# Reading an antibody interface, substitution by substitution

The target is a DUF3791 domain-containing protein from Bacillota: MLSVRSVGKKCRKNGEESDERTEKKISFTVACVNEFARRHNIGIQESFRYLFRFKGIDFIKENYEVEHTLDFETIVEDFGILCRKNGGIL

The starting binder is an antibody Fv with heavy and light chains: VH: QVQLVQSGAEVKKPGASVKVSCKASGYTFLNYAINWMRQAPGQGLEWMGWILPSKGYTTYADKFQGRVTFTLDTSISTAYMELSRLRSDDTAVYYCARQDVTTPEGLDYWGQGTLVTVSS VL: DVVMTQSPLSLPVTLGQPASISCRSSQSLVHSDGETGLHWYLQKPGQSPQLLIYLVSNRASGVPDRFSGSGSGTDFTLKISRVEAEDVGVYYCMQALQAPYTFGQGTKLEIK

The site spans helices and loops. The heavy chain gathers around target Ile89 and Leu90 and reaches Ile42 and Arg84, while the light chain faces target Phe52, Arg53 and Phe54. Numbering runs sequentially along each chain, without an antibody scheme. All structures here are computed models, and the outcomes are predicted from them, not measured.

## 1. Heavy P104Q

Q: Heavy Pro104, in CDR-H3, rests against target Arg53. What does glutamine do here?

A: It is predicted to boost binding, and the mutant becomes the running best. Gln104 contacts target Phe54, Gly88 and Ile89 and hydrogen-bonds to the backbone of Gly87 and Ile89. Heavy Thr103 gains a backbone hydrogen bond to target Arg53, though heavy Val101 leaves Ile89. Glutamine's reach and amide tip probably anchor the target's terminal loop.

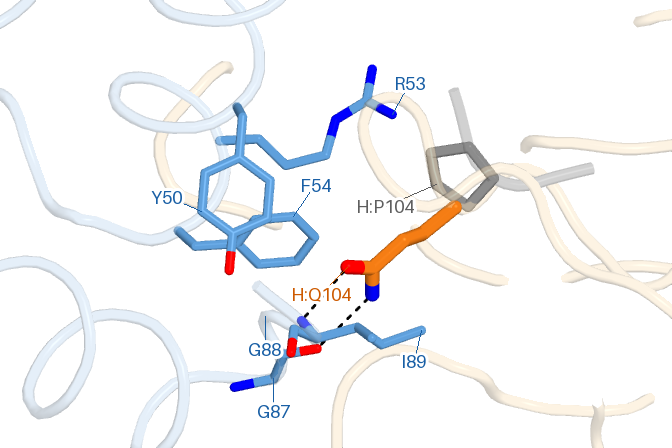
Heavy P104Q, old side chain gray and new orange, with target Tyr50, Arg53, Phe54, Gly87, Gly88 and Ile89 in blue. The close-ups each come from a single predicted structure, whose polar contacts are dashed; some don't hold up in repeat predictions, and the text doesn't count them.

## 2. Light L97T

Q: Light Leu97, in CDR-L3, grazes target Asn86 and Gly87. How does the smaller, polar threonine fare?

A: The prediction is about level, so the running best stays. Thr97 is equally peripheral, which may explain the indifference. Light Ser32 trades hydrogen bonds to the target backbone for packing against Arg53, and heavy Val101 regains target Ile89.

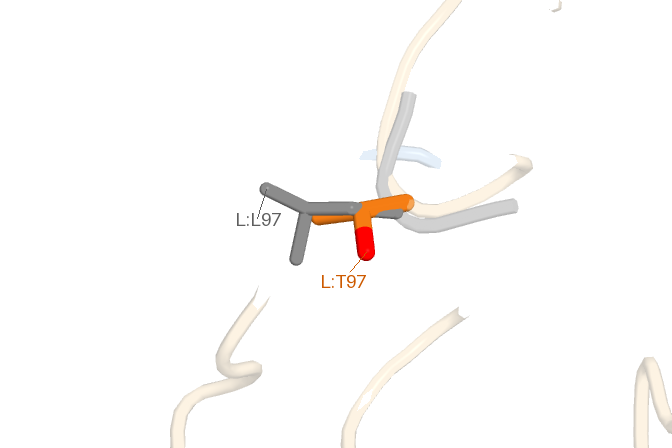
Light L97T, with no target residue near enough to draw.

## 3. Heavy K55D and light E35R

Q: Heavy Lys55, in CDR-H2, sits near the likewise positive target Arg39, and light Glu35, in CDR-L1, touches target Arg53. What if both charges are reversed?

A: The mutant comes out behind in the prediction. Asp55 only brushes target Arg39 and Arg84, while Arg35 puts positive charge against Arg53. That repulsion may outweigh any relief near Arg39, although neither substitution is tested alone.

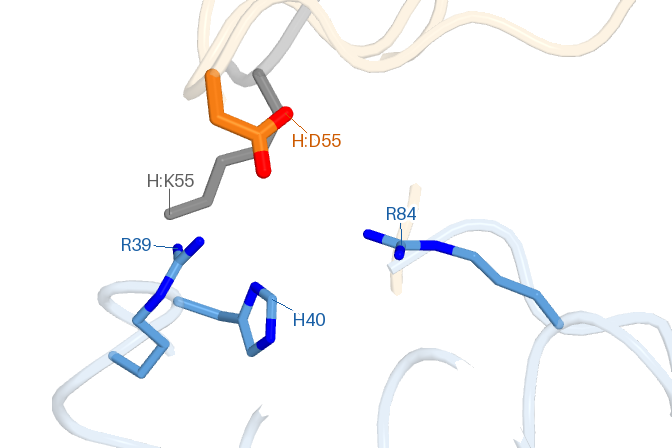
Heavy K55D with target Arg39, His40 and Arg84.

## 4. Heavy T102E

Q: Heavy Thr102, in CDR-H3, lies against target Ile42 and Glu46. What follows from glutamate?

A: The substitution is predicted to diminish binding. Glu102 keeps both neighbors but brings its negative charge close to target Glu46, so repulsion and extra length are plausible costs. Light Ser32 also loses hydrogen bonds, though mutant 2 tolerates that loss.

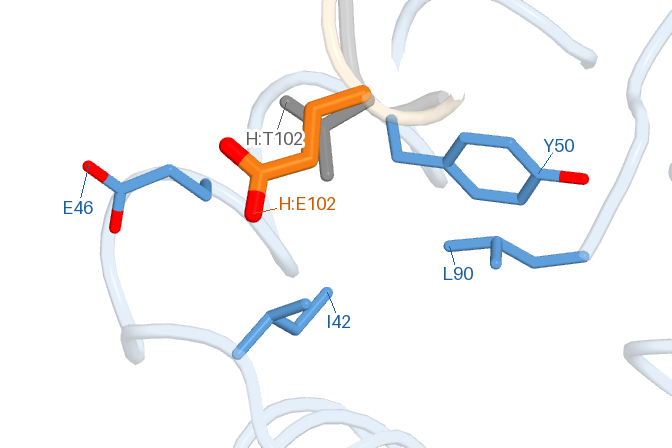
Heavy T102E with target Ile42, Glu46, Tyr50 and Leu90.

## 5. Heavy Q104P and light A96S

Q: Heavy Gln104 touches target Phe54 and bonds to the backbone of Gly87 and Ile89. Light Ala96, in CDR-L3, has no stable target contact. How do proline and serine compare?

A: In the prediction, they fall behind the running best. Pro104 retains only target Phe54, heavy Thr103 loses its bond to Arg53, and Ser96 stays unengaged. Given mutant 1, losing glutamine's hydrogen bonds is the likelier cause.

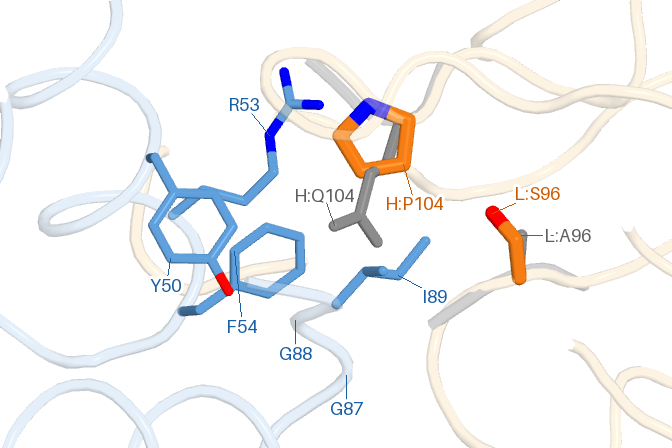
Heavy Q104P and light A96S with target Tyr50, Arg53, Phe54 and Gly87 through Ile89.

## 6. Heavy Q99M and light D33Q

Q: Heavy Gln99, in CDR-H3, contacts target Ile89. Light Asp33, in CDR-L1, touches target Phe52 and forms a salt bridge with Arg53. What do methionine and glutamine bring?

A: Together they are predicted to diminish binding sharply. Met99 still meets target Ile89, but heavy Ala33 no longer does. Light Gln33 keeps target Phe52 and hydrogen-bonds to Asp58, abandoning Arg53. The missing salt bridge is a likely cost, though methionine may contribute.

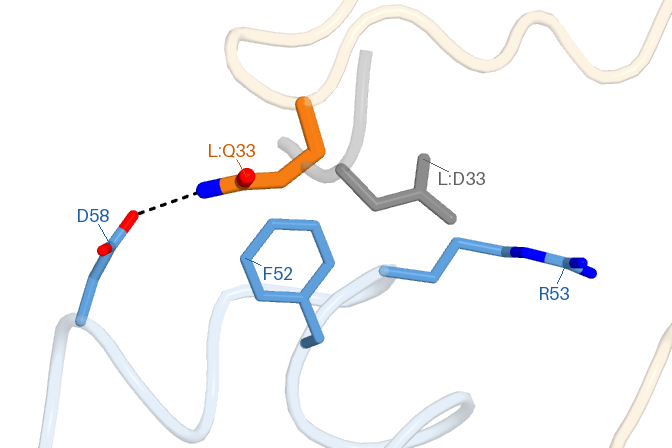
Light D33Q with target Phe52, Arg53 and Asp58.

## 7. Heavy L52V and heavy Q104Y

Q: Heavy Leu52, in CDR-H2, nestles against target Ile89 and Leu90, and heavy Gln104 bonds to the same loop. What happens with valine and tyrosine?

A: The pair comes out far behind in the prediction. The binder cannot be placed reliably, so no contacts explain the result. Valine may be too short, or tyrosine too bulky.

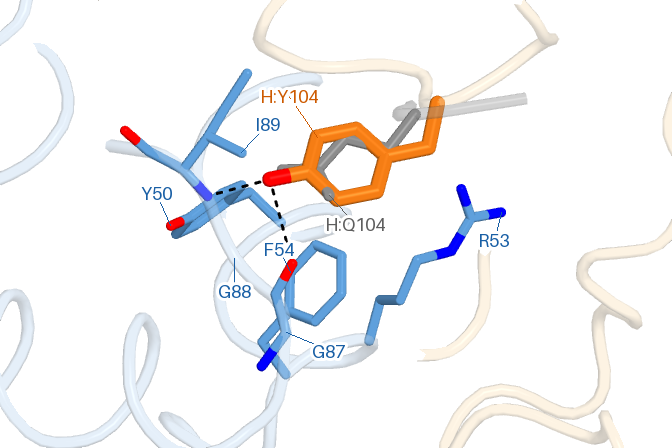
Heavy Q104Y with target Tyr50, Arg53, Phe54 and Gly87 through Ile89.

## 8. Heavy L30T

Q: Heavy Leu30, in CDR-H1, makes no lasting contact with the target. What is threonine's effect?

A: Predicted binding is essentially unchanged, and the substitution is not kept. Thr30 also finds no steady partner, suggesting that this position lies outside the working interface.

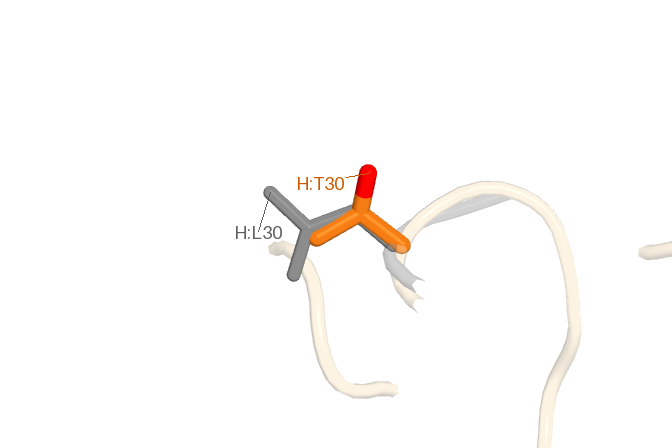
Heavy L30T, with no target residue within drawing range.

## 9. Heavy T102Q and heavy E105D

Q: In CDR-H3, heavy Thr102 meets target Ile42 and Glu46, while heavy Glu105 skims Arg53. What comes of lengthening the first and shortening the second?

A: The prediction puts this mutant behind. Gln102 keeps both neighbors, Asp105 gains a salt bridge with target Arg53, and light Ser32 loses hydrogen bonds as in mutant 2. These contacts do not clearly explain the decline. Position 102 may prefer a short side chain.

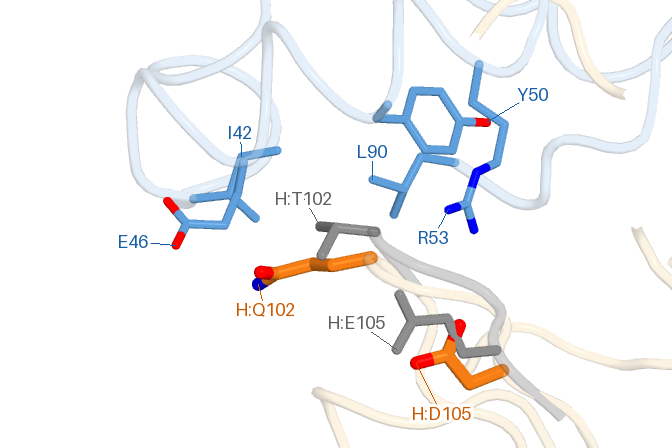
Heavy T102Q and E105D with target Ile42, Glu46, Tyr50, Arg53 and Leu90.

## 10. Heavy Q104N

Q: Heavy Gln104 spans target Phe54 and the loop from Gly87 to Ile89. How does asparagine, one carbon shorter, perform?

A: Shortening the side chain is predicted to diminish binding. Asn104 touches target Phe54 but loses the loop contacts, including the hydrogen bonds. Because the amide group is the same, reach appears to be what matters.

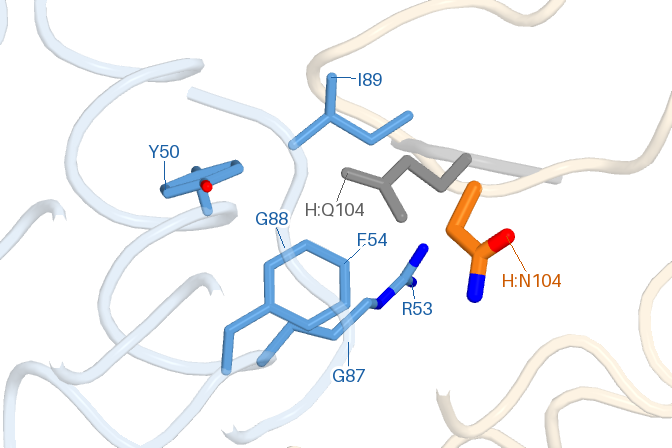
Heavy Q104N with target Tyr50, Arg53, Phe54 and Gly87 through Ile89.

## 11. Heavy T103D and light H31Y

Q: Heavy Thr103, in CDR-H3, bonds through its backbone to target Arg53. Light His31, in CDR-L1, leans on target Arg53 and Phe54. How do aspartate and tyrosine fare?

A: This mutant comes out ahead in the prediction and becomes the running best. Both positions keep the same partners, so contacts alone give no reason. Aspartate may complement the arginine's charge, and tyrosine may offer a broader packing surface, but their contributions cannot be separated.

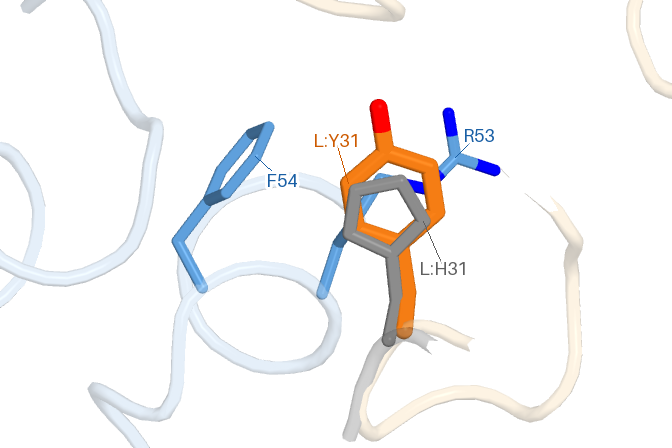
Light H31Y with target Arg53 and Phe54.

## 12. Light Y31H and light D33G

Q: Light Tyr31 covers target Arg53 and Phe54, while light Asp33 touches Phe52 and pairs with Arg53. What do histidine and glycine do?

A: They are predicted to diminish binding greatly. His31 holds only target Phe54, Gly33 scarcely reaches the target, and light Ser32 loses its backbone-to-backbone bond with Arg53. Light Glu35 picks up a salt bridge to that arginine, apparently too little to offset the combined losses.

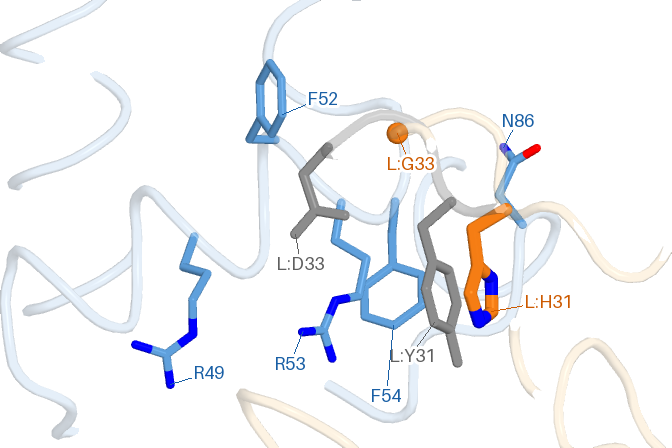
Light Y31H and D33G with target Arg49, Phe52, Arg53, Phe54 and Asn86.

## 13. Light D33W

Q: Light Asp33 sits against target Phe52 and bridges to Arg53. What if tryptophan takes its place?

A: The mutant lands far behind in the prediction. The model settles on no trustworthy arrangement, so the new contacts are unknown. Lost negative charge, added bulk or both could be responsible.

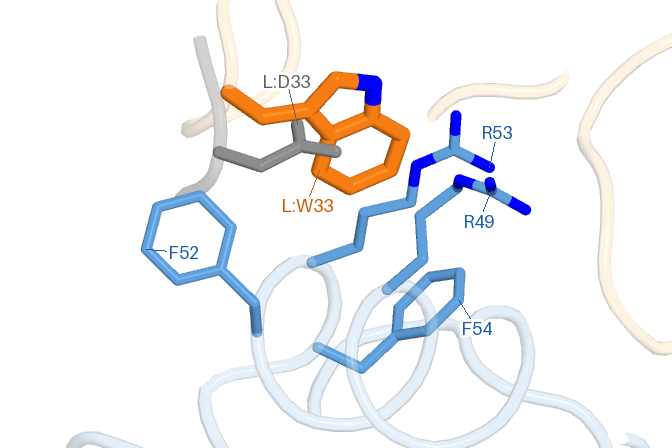
Light D33W with target Arg49, Phe52, Arg53 and Phe54.

## 14. Heavy T102L and light Y31R

Q: Heavy Thr102 contacts target Ile42 and Glu46, and light Tyr31 contacts Arg53 and Phe54. How do leucine and arginine compare?

A: The combination is predicted to diminish binding steeply. Leu102 adds target Tyr50 and a backbone bond to Arg53, while heavy Asp103 and light Ser32 each lose a backbone bond to that arginine. Arg31 loses target Phe54 and sets positive charge beside Arg53. Repulsion is a plausible cause, though leucine may also disturb CDR-H3.

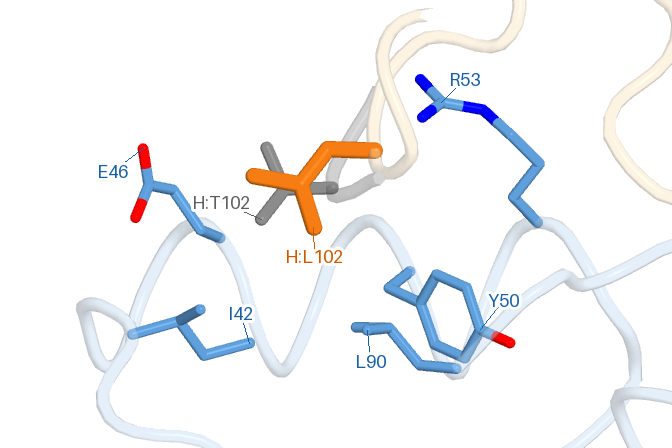
Heavy T102L with target Ile42, Glu46, Tyr50, Arg53 and Leu90.

## 15. Heavy Y57R

Q: Heavy Tyr57, in CDR-H2, lies against target Arg84 and Leu90. What does arginine do here?

A: Arginine is predicted to boost binding and joins the running best. It stays against target Arg84 despite their like charges and hydrogen-bonds to the backbone of Leu90. That bond, perhaps helped by the negative charge at the target chain's end, seems to outweigh the repulsion.

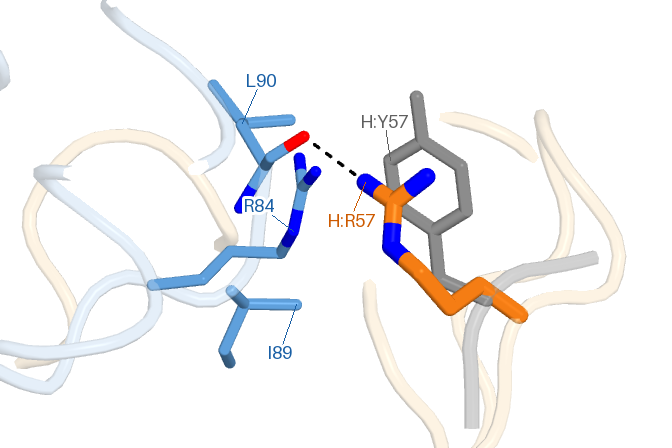
Heavy Y57R with target Arg84, Ile89 and Leu90.

## 16. Heavy Q104M and light D33W

Q: Heavy Gln104 bonds to target Gly87 and Ile89, and light Asp33 pairs with target Arg53. What follows from methionine and tryptophan?

A: In the prediction, the mutant comes out far behind. Met104 touches target Phe54 and Ile89 without hydrogen bonds, and Trp33 touches Arg53 and Phe54 without a salt bridge. Target Arg53 gains a bridge to light Glu35 but loses one that heavy Glu105 makes in the running best. Nonpolar packing seems a poor replacement for these polar contacts.

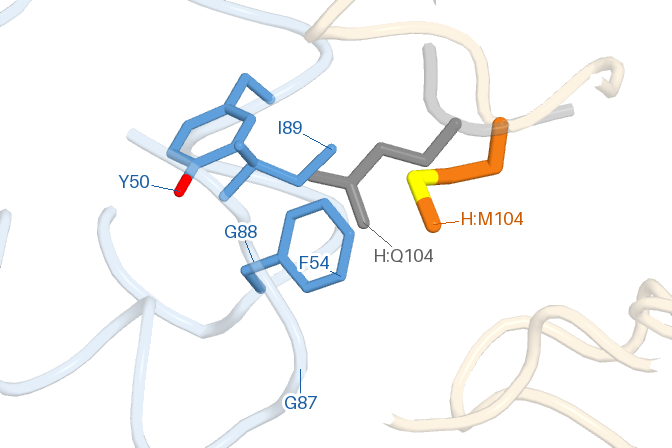
Heavy Q104M with target Tyr50, Phe54 and Gly87 through Ile89.

## What this target wants

The overall best carries heavy Y57R, T103D and P104Q with light H31Y. It comes out far ahead of the start in the prediction, with moderate confidence in its modeled interface.

Its sequence is: VH: QVQLVQSGAEVKKPGASVKVSCKASGYTFLNYAINWMRQAPGQGLEWMGWILPSKGRTTYADKFQGRVTFTLDTSISTAYMELSRLRSDDTAVYYCARQDVTDQEGLDYWGQGTLVTVSS VL: DVVMTQSPLSLPVTLGQPASISCRSSQSLVYSDGETGLHWYLQKPGQSPQLLIYLVSNRASGVPDRFSGSGSGTDFTLKISRVEAEDVGVYYCMQALQAPYTFGQGTKLEIK

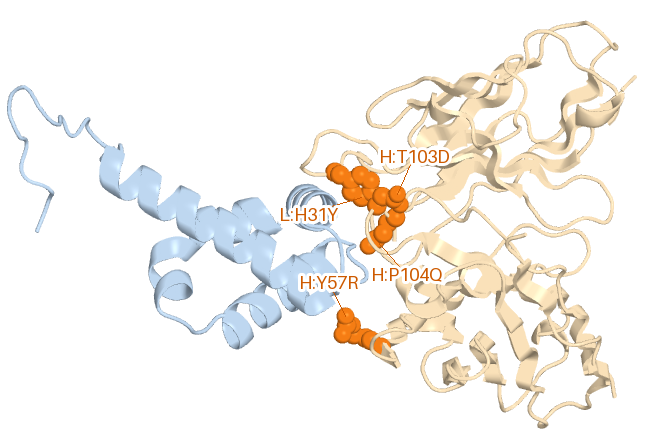
The whole final complex, target pale blue and binder pale orange, with side chains that differ from the start as orange spheres.

The predictions favor a binder that holds two patches. At the target's terminal loop, they favor hydrogen bonds to the backbone from long polar side chains: glutamine at heavy 104 and arginine at heavy 57. Heavy Ala33, Trp50, Leu52, Gln99 and Val101 supply the packing around target Ile89 and Leu90.

Around target Arg53, they favor acidic and aromatic neighbors. Light Asp33 provides a salt bridge, and every mutant that replaces it falls far behind. Light Tyr31 and heavy Asp103 are favored as a pair, while light Ser32 and heavy Glu105 add polar contacts.

The predictions disfavor shortening heavy Gln104 or removing its amide. They also argue against arginine at light 31 or 35 and longer side chains at heavy 102, although among these only T102E is tested alone.